# A nanobody on a cofactor-biosynthesis domain: learning one surface, mutation by mutation

The surface in question is a mixed one. Exposed strands offer a histidine, an arginine and some greasy side chains, the end of a helix presents a phenylalanine and a leucine, and a nearby loop is rich in glycine. Another helix adds acidic residues at the edge. It belongs to a dinitrogenase iron-molybdenum cofactor biosynthesis domain, and the binder covering it is a nanobody, a single antibody domain that makes contact mainly through three loops, CDR1, CDR2 and CDR3.

Target: MKVCIPIEGTMVSQHFGHTPEFLIVTIEDGKAVSRKVEKSPGHEPGLLPKLMASWGVTHVITGGLGRRALDMFEERNIRVISGVSGTADEALESFLGGKLVAGENMCDH

Starting binder: QVQLQESGGGLVQAGGSLRLSCAVSGSIGYIVEMGWYRQAPGKQREFVASIFGGGSITYRDSVKGRFTISRDNAKNTVYLQMNSLKPEDTAVYYCNAHLGLAGGPFGVNEYWGQGTQVTVSS

Predicted structure:
């Protein structure tokens, strides 16, 4: 399992496609074995879902994302949980604990 | 120890319905995610639907409106109701889960079932 969380500082970003950074956490044998912050390469259409797939991302936890990005993630078997707020660490901990609750997609215009 | 057991597959005519079940056995503490993948001969395994521990549900676009995933928390069982079946839905359906173990060290592991055949005739 590899989890991607778009972040602004320590907080889950509400705008996946415009986030400055991504928190990437690799889970092996039930443990977080790697934690890395990657800078966003830009905002080109379709760029980010392809990049996430190339990194082996299996799950995305975000405050919001556009419908096109959502469709591209689904086509690549990447599961998305949207409508999440608070710190990235809180979101990750809640997700791995089976307790993460999603609200509305905050990027829905 | 932890095992996923699928049931409910079979042969059905196009337009028909089937209900798949996936039961978890063994010492589990909680569910992070349970869901379904499928694989047709000569094709890559593809995501179908999943339900998360917090209740969120995701579907592959091509099954939205036809398939419904649900969960019985008391039985640690996930169901896939498949309606309006098409020949293109013919595949082996695999249960997949990310589970945390009861009473043990912290951690979330991935598990796969053995698969159940769904065949939709025209």
């Amino acid at each position: 399992m590899k989890v991607c969380i778009p972040i602004e500082g320590t907080m889950v970003s509400q705008h996946f496609g415009h986030t400055p950074e991504f928190l990437i956490v690799t889970i092996e044998d039930g443990k977080a074995v790697s934690r890395k912050v990657e800078k966003s390469p830009g905002h080109e259409p379709g760029l980010l879902p392809k990049l996430m797939a190339s990194w082996g991302v299996t799950h995305v936890i975000t405050g919001g994302l556009g419908r096109r990005a959502l469709d591209m993630f689904e086509e690549r078997n990447i599961r998305v949980i949207s409508g999440v707020s608070g710190t990235a660490d809180e979101a990750l901990e809640s997700f791995l604990g089976g307790k993460l609750v999603a609200g509305e997609n905050m990027c829905d215009h | 120890q932890v095992q996923l057991q699928e049931s409910g597959g079979g042969l059905v005519q196009a337009g028909g319905s089937l209900r798949l079940s996936c039961a978890v056995s063994g010492s589990i503490g909680y569910i992070v995610e349970m869901g379904w993948y499928r694989q047709a001969p000569g094709k890559q395994r593809e995501f179908v639907a999943s339900i998360f521990g917090g209740g969120s549900i995701t579907y592959r676009d091509s099954v939205k409106g036809r398939f419904t995933i649900s969960r019985d928390n008391a039985k640690n069982t996930v169901y896939l109701q498949m309606n309006s079946l098409k020949p293109e839905d013919t595949a082996v359906y695999y249960c997949n889960a990310h589970l945390g173990l009861a009473g043990g060290p912290f951690g979330v592991n991935e598990y796969w079932g053995q698969g159940t055949q769904v065949t939709v005739s025209s």

Residues are numbered sequentially along each chain, not by an antibody scheme. Every structure here is a computed model, and every verdict on binding is a forecast drawn from such a model, not a measurement.

In the starting model, the binder's CDR1 reached the target's L96 and G97 through Y30, F95 and L96 through V32, and H59 and R79 through E33. F52 in CDR2 packed against the target's H59, R79, I81 and F95. In CDR3, H98 met M1, while V108 and N109 met G30. Each trial below is compared with the baseline, meaning the best design so far.

## Trial 1: N109->F

N109 sits late in CDR3, where its side chain hydrogen-bonded to the backbone of the target's G30. The mutation put an aromatic ring there instead.

Our calculations indicated that N109->F disfavored complex formation with the target. The model gave no reliable placement for F109. A likely reason is that phenylalanine cannot form the hydrogen bond that asparagine made. The baseline kept N109.

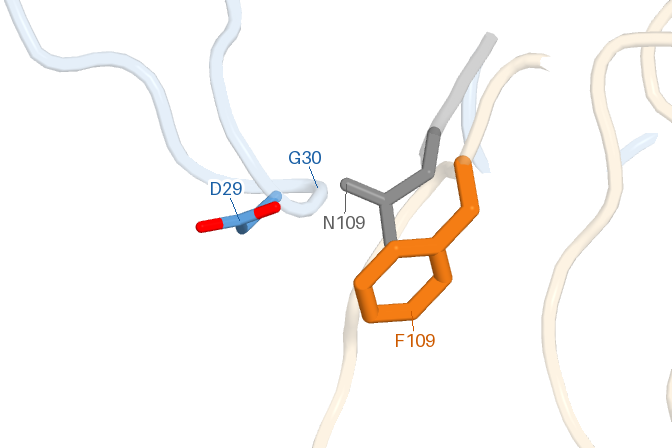
Close-up of N109->F beside the target's D29 and G30, with the old side chain in gray, the new one in orange and the target in blue. The close-ups each come from a single predicted structure, whose polar contacts are dashed; the text counts only contacts that most of the models share.

## Trial 2: Y30->R

In CDR1, the side chain of Y30 hydrogen-bonded to the backbone of the target's L96 and packed against G97. Arginine is also long and polar, but it carries a positive charge.

For Y30->R, predicted binding to the target was far lower. R30 could not be placed with confidence, so its contacts are unknown. The added charge may be the problem, since tyrosine had met this spot as a neutral residue. Y30 stayed in the baseline.

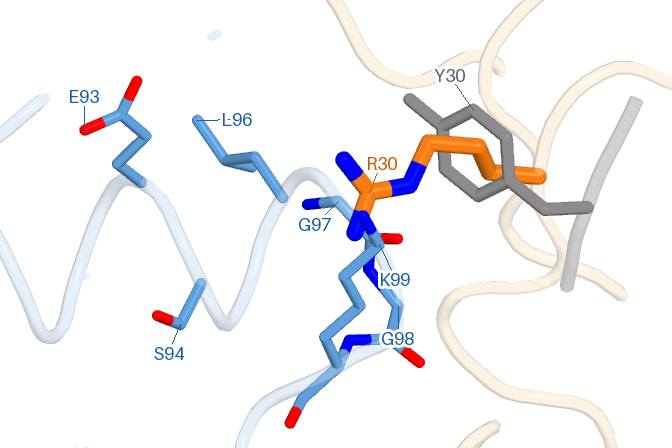
Close-up of Y30->R, laid onto the earlier design's pose, near the target's E93, L96, G97 and K99.

## Trial 3: Y30->N

The same tyrosine, with the same contacts to L96 and G97, was replaced by the much smaller asparagine, which is polar and uncharged.

If Y30->N is engineered into this binder, the target is predicted to find it a tighter partner. N30 kept both interactions, the side-chain hydrogen bond to the backbone of L96 and the packing on G97. Because the contacts match, they don't explain the gain; they show only that the large ring was not needed to make them. N30 entered the baseline.

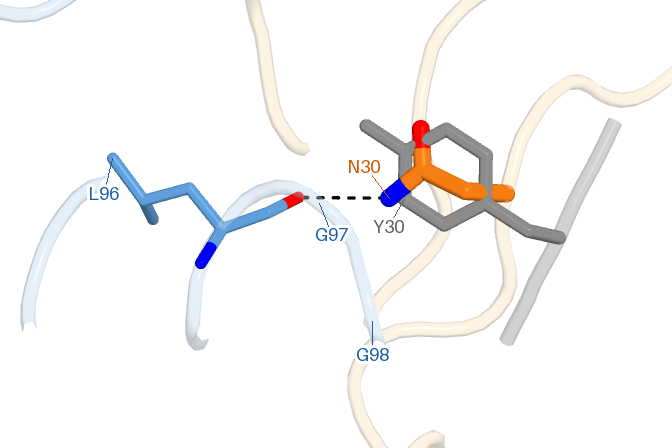
Close-up of Y30->N beside the target's L96, G97 and G98.

## Trial 4: E33->Y

E33, also in CDR1, hydrogen-bonded to the target's H59 in the baseline, and in the starting model it had formed a salt bridge with R79 as well. Tyrosine can still hydrogen-bond but has no negative charge.

Our calculations indicated that E33->Y strongly disfavored complex formation with the target. No dependable position emerged for Y33. Losing a negative charge close to the positively charged R79 is a plausible cause. The baseline retained E33.

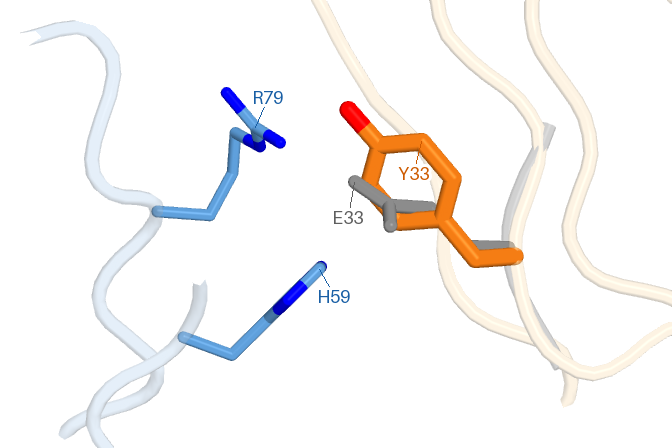
Close-up of E33->Y, laid onto the earlier design's pose, near the target's H59 and R79.

## Trial 5: G54->Y

G54 lies in CDR2, in light contact with the target's loop at G98, K99, L100 and V101. The mutation added a large aromatic side chain where there had been none.

For G54->Y, predicted binding to the target was far lower. The model could not settle where Y54 would go. Sheer size is the simplest explanation, as glycine lay close to the loop with no side chain to accommodate. G54 remained.

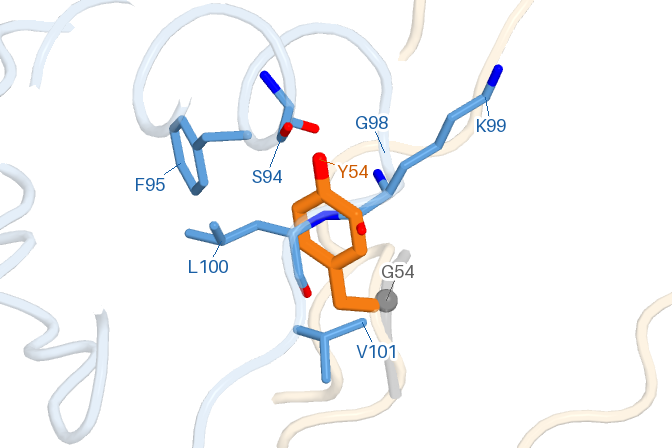
Close-up of G54->Y, laid onto the earlier design's pose, near the target's F95, G98, K99, L100 and V101.

## Trial 6: V32->F

V32 in CDR1 packed on the target's F95 and L96. Phenylalanine is apolar too, but considerably bulkier.

If V32->F is engineered into this binder, the target is predicted to find it a much looser partner. F32 had no trustworthy pose. Since both residues are apolar, the extra bulk is the likelier culprit. The baseline kept V32.

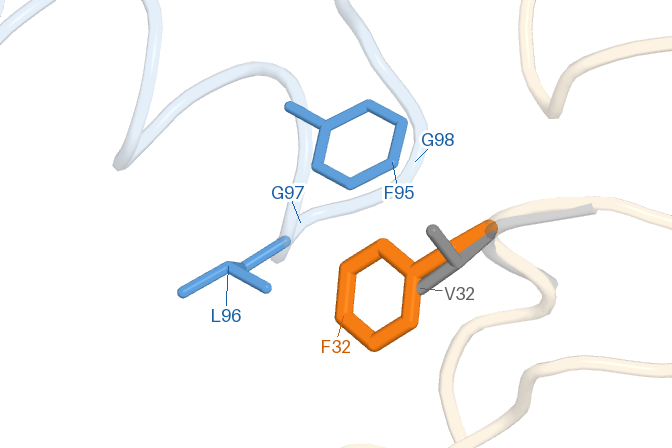
Close-up of V32->F, laid onto the earlier design's pose, near the target's F95, L96 and G97.

## Trial 7: F52->Y

F52 is the large apolar residue of CDR2, packed against the target's H59, R79, I81 and F95. Tyrosine keeps the ring and adds a hydroxyl group.

Our calculations indicated that F52->Y disfavored complex formation with the target. Y52 still packed on I81 and F95 but no longer on H59 or R79. The polar hydroxyl may suit this packed spot less well than a plain ring. F52 stayed.

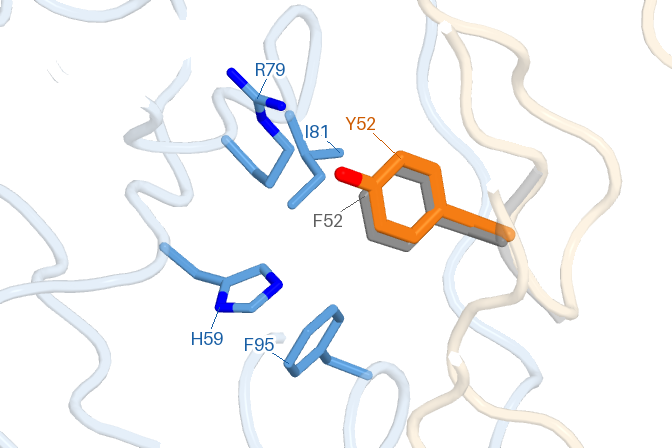
Close-up of F52->Y among the target's H59, R79, I81 and F95.

## Trial 8: G53->L + S56->K

Both positions are in CDR2 and touched the target only lightly, G53 at G98 and S56 at A102. One mutation added an apolar side chain, the other a long, positively charged one.

For G53->L + S56->K, predicted binding to the target was far lower. Neither new residue was placed confidently. Both are larger than what they replaced, so crowding is possible, but the pair can't show which one did the harm. The baseline was unchanged.

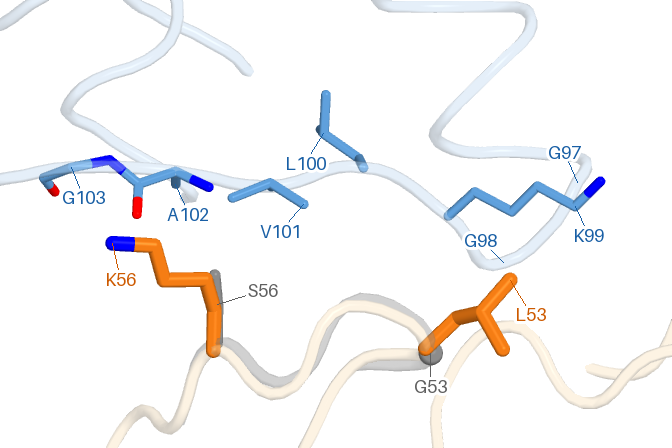
Close-up of G53->L and S56->K, laid onto the earlier design's pose, near the target's G98, K99, L100 and A102.

## Trial 9: F52->G + G107->F

This pair removed one ring and added another. F52 packed on the target's H59, R79, I81 and F95, while G107 in CDR3 shared a backbone-to-backbone hydrogen bond with G30.

If F52->G + G107->F is engineered into this binder, the target is predicted to find it a much looser partner. The model offered no firm position for either replacement. Glycine has no side chain with which to replace the packing of F52, which may account for part of the loss, though the share due to G107->F is unknown. Both original residues stayed.

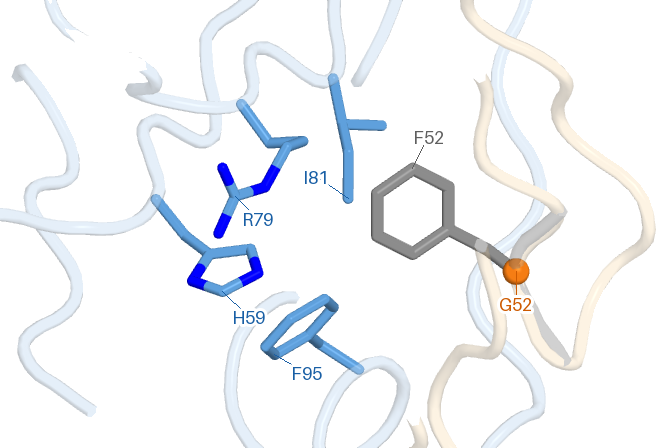
Close-up of F52->G, laid onto the earlier design's pose, among the target's H59, R79, I81 and F95.

## Trial 10: G54->R

G54, lightly touching the target's G98 to V101 loop, was changed again, this time to a long, positively charged residue.

Our calculations indicated that G54->R strongly disfavored complex formation with the target. R54 lacked a credible pose. Size again offers a reason, and it would cover tyrosine at this position as well. The baseline kept its glycine.

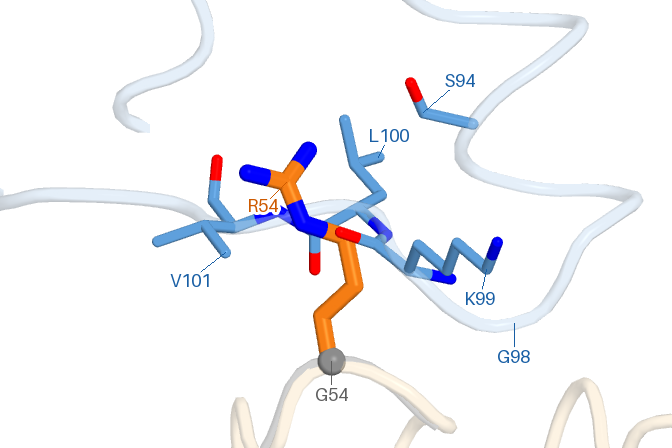
Close-up of G54->R, laid onto the earlier design's pose, near the target's G98, K99, L100 and V101.

## Trial 11: G53->R + S56->G

Here G53, close to the target's G98, gained a long charged side chain, while S56, close to A102, lost its small one.

For G53->R + S56->G, predicted binding to the target was far lower. Neither residue's new position could be trusted. A bulky side chain at 53 is what this pair shares with G53->L + S56->K, which makes crowding there a reasonable suspicion, but not an isolated cause. The baseline stood.

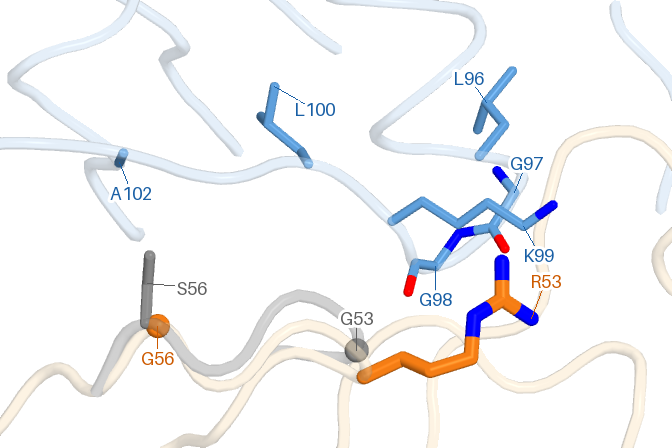
Close-up of G53->R and S56->G, laid onto the earlier design's pose, near the target's G97, G98, K99 and A102.

## Trial 12: H98->F + N109->S

Both mutations fall in CDR3. H98 packed on the target's M1, and the side chain of N109 hydrogen-bonded to the backbone of G30. The replacements were an apolar ring and a smaller polar residue.

If H98->F + N109->S is engineered into this binder, the target is predicted to find it a tighter partner. F98 packed on both M1 and H59, while S109 only brushed D29 and G30. The apolar ring may suit M1 better than histidine did, but the two effects were not separated. Both mutations joined the baseline.

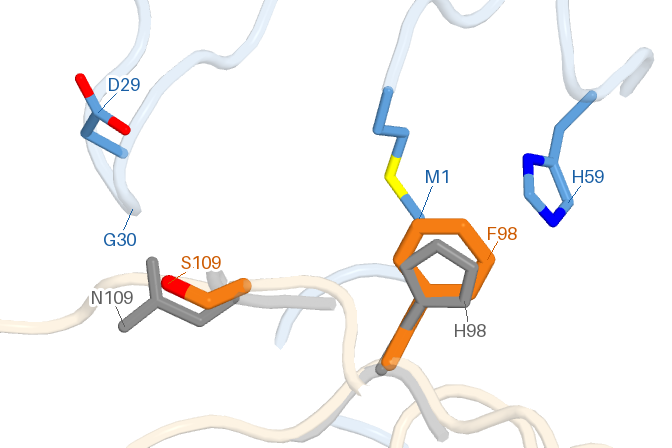
Close-up of H98->F and N109->S near the target's M1, D29, G30 and H59.

## Trial 13: F106->Y + S109->A

F106 in CDR3 lightly touched the target's G30, and S109 grazed D29 and G30. The pair added a hydroxyl at 106 and removed one at 109.

Our calculations indicated that F106->Y + S109->A was roughly neutral toward complex formation with the target. Y106 packed on I27, L92 and L96, A109 packed on D29, and the binder's V108 gained packing on M1. The contacts don't explain why this brought no predicted gain. The baseline kept F106 and S109.

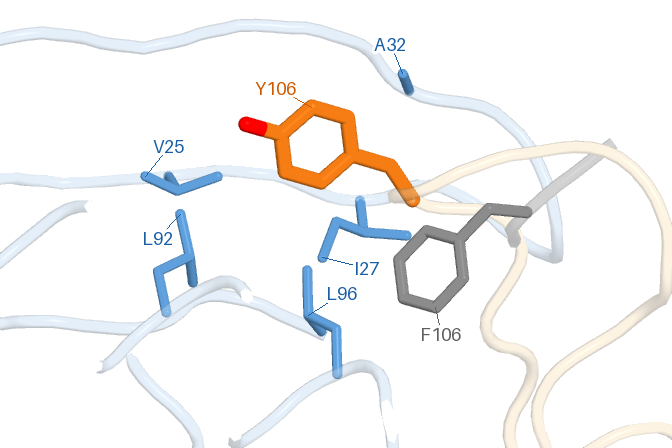
Close-up of F106->Y, with the old binder laid onto the new pose, near the target's I27, L92 and L96.

## Trial 14: F52->E

F52, now packed on the target's H59, I81 and F95, was replaced by a negatively charged residue with no ring.

For F52->E, predicted binding to the target was far lower. E52 found no reliable placement. A charged side chain is a poor substitute for a ring packed against the apolar I81 and F95, which probably contributed. F52 remained.

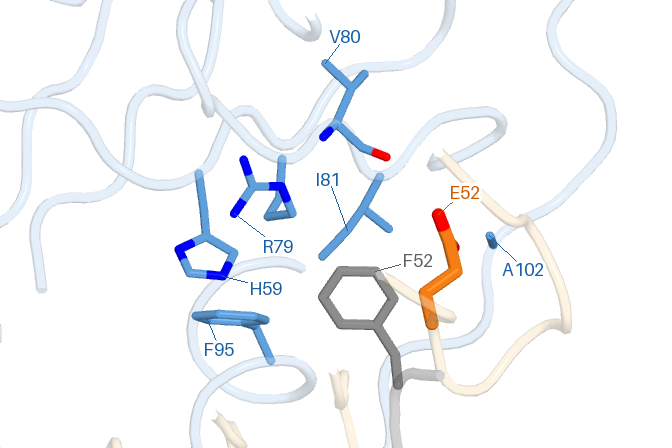
Close-up of F52->E near the target's H59, R79, I81 and F95.

## Trial 15: S50->I + F106->M

S50 in CDR2 lightly touched the target's R79, and F106 lightly touched G30. Isoleucine brought apolar bulk to the first position, while methionine swapped a ring for a flexible chain at the second.

If S50->I + F106->M is engineered into this binder, the target is predicted to find it a much looser partner. With neither residue confidently placed, the contacts give no explanation, and the blame can't be divided. The baseline did not change.

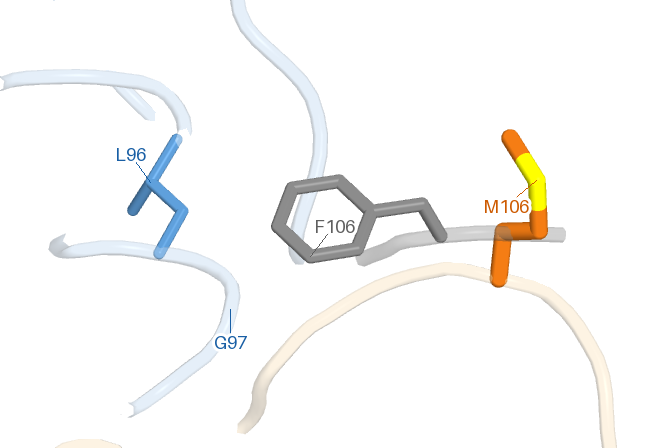
Close-up of F106->M beside the target's L96 and G97.

## Trial 16: S50->L + S56->F

Two small CDR2 serines, S50 near the target's R79 and S56 near I81 and A102, were both replaced by large apolar residues.

Our calculations indicated that S50->L + S56->F strongly disfavored complex formation with the target. Both newcomers did make contact, L50 with R79 and F56 with I81 and A102. Elsewhere, the binder's Y37 lost N77, F52 lost H59, and F47 exchanged R79 for E74. The added bulk may have displaced these neighbors. Both serines stayed in the baseline.

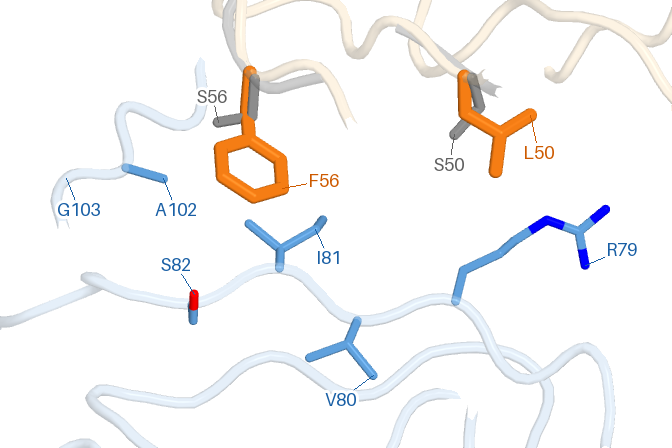
Close-up of S50->L and S56->F near the target's R79, I81 and A102.

## Trial 17: S50->A + Y59->G

S50 lightly touched the target's R79, and Y59, at the far end of CDR2, lightly touched E74. Both were trimmed to smaller residues.

For S50->A + Y59->G, predicted binding to the target was far lower. A50 had no lasting contact, and G59 still only grazed E74. F47 gained packing on N77, and R60 traded packing on E74 for a hydrogen bond to its backbone. F52 lost H59, however, and D61 lost its backbone hydrogen bond to E74. Removing the Y59 ring may have loosened this region, but the pair leaves that unproven. The baseline held.

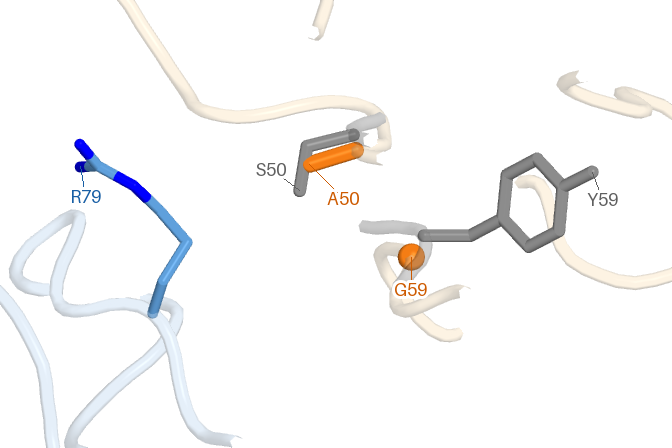
Close-up of S50->A and Y59->G near the target's R79.

## Trial 18: L101->V + G104->V

These CDR3 positions, L101 and G104, had no steady contact with the target. One mutation slightly shortened an apolar side chain, and the other added one.

If L101->V + G104->V is engineered into this binder, the target is predicted to find it a tighter partner. V101 and V104 both lightly touched G30. F106 gained packing on E93 and V108 on M1, while D61 no longer packed on E74. The small apolar side chains may help CDR3 sit against the target, though such light contacts explain little, and neither valine was tested alone. Both entered the baseline.

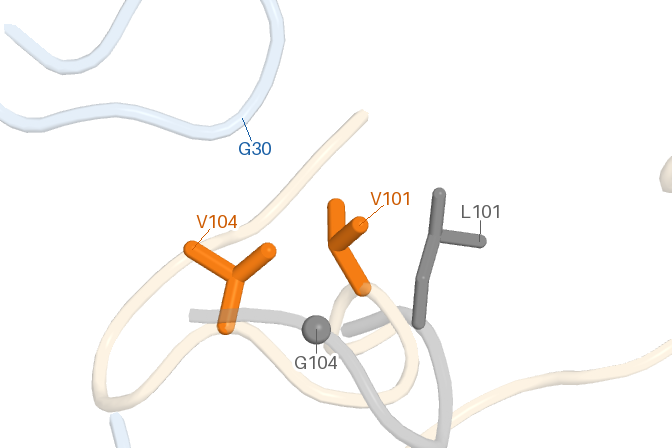
Close-up of L101->V and G104->V, with the old binder laid onto the new pose, near the target's G30.

## The final design

The best design overall carries Y30->N, H98->F, N109->S, L101->V and G104->V. It is predicted to bind far better than the starting binder, and its modeled interface is a confident one.

Final binder: QVQLQESGGGLVQAGGSLRLSCAVSGSIGNIVEMGWYRQAPGKQREFVASIFGGGSITYRDSVKGRFTISRDNAKNTVYLQMNSLKPEDTAVYYCNAFLGVAGVPFGVSEYWGQGTQVTVSS

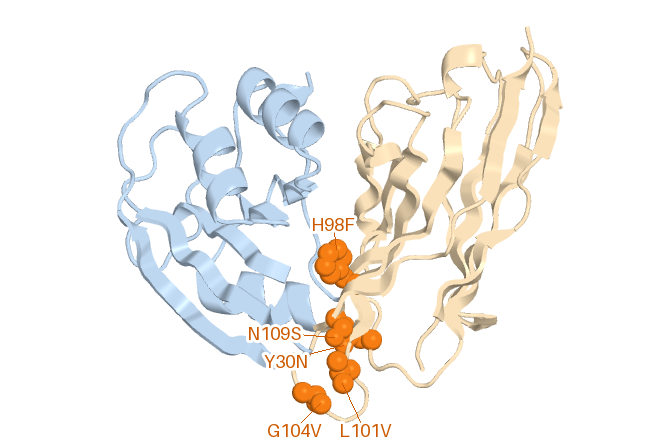
The whole final complex, with the target in pale blue, the binder in pale orange and the side chains that differ from the start as orange spheres.

## What this target wants from a binder

The predictions favor a compact, neutral polar residue at 30, where asparagine hydrogen-bonds to the backbone of the target's L96; arginine there looked costly. At 32, they favor valine over the bulkier phenylalanine against F95 and L96. At 33, they favor a negative charge near H59 and R79.

In CDR2, F52 is the anchor, packing on H59, R79, I81 and F95. Even tyrosine was predicted to weaken it, and glutamate far more so; glycine also did badly, though alongside another mutation. Position 54 should stay glycine, since both large replacements fared poorly beside the G98 to V101 loop. Large residues at 53 look risky too, and so do changes at 50 and 56, but those were only ever tested in pairs.

In CDR3, the favored combination has an apolar ring at 98, facing M1 and H59, and a small polar residue at 109, near G30. Phenylalanine at 109 was predicted to hurt, whereas alanine, paired with tyrosine at 106, made little difference. Valines at 101 and 104 helped as a pair. V108, never mutated, packs on M1 and L96 in the final model.

The broader lesson is to match apolar residues to the target's apolar patches, keep the negative charge near its R79, and leave the binder small where it meets the glycine-rich loop. New contacts alone are no guarantee: some mutations gained packing and were still predicted to bind no better, or far worse.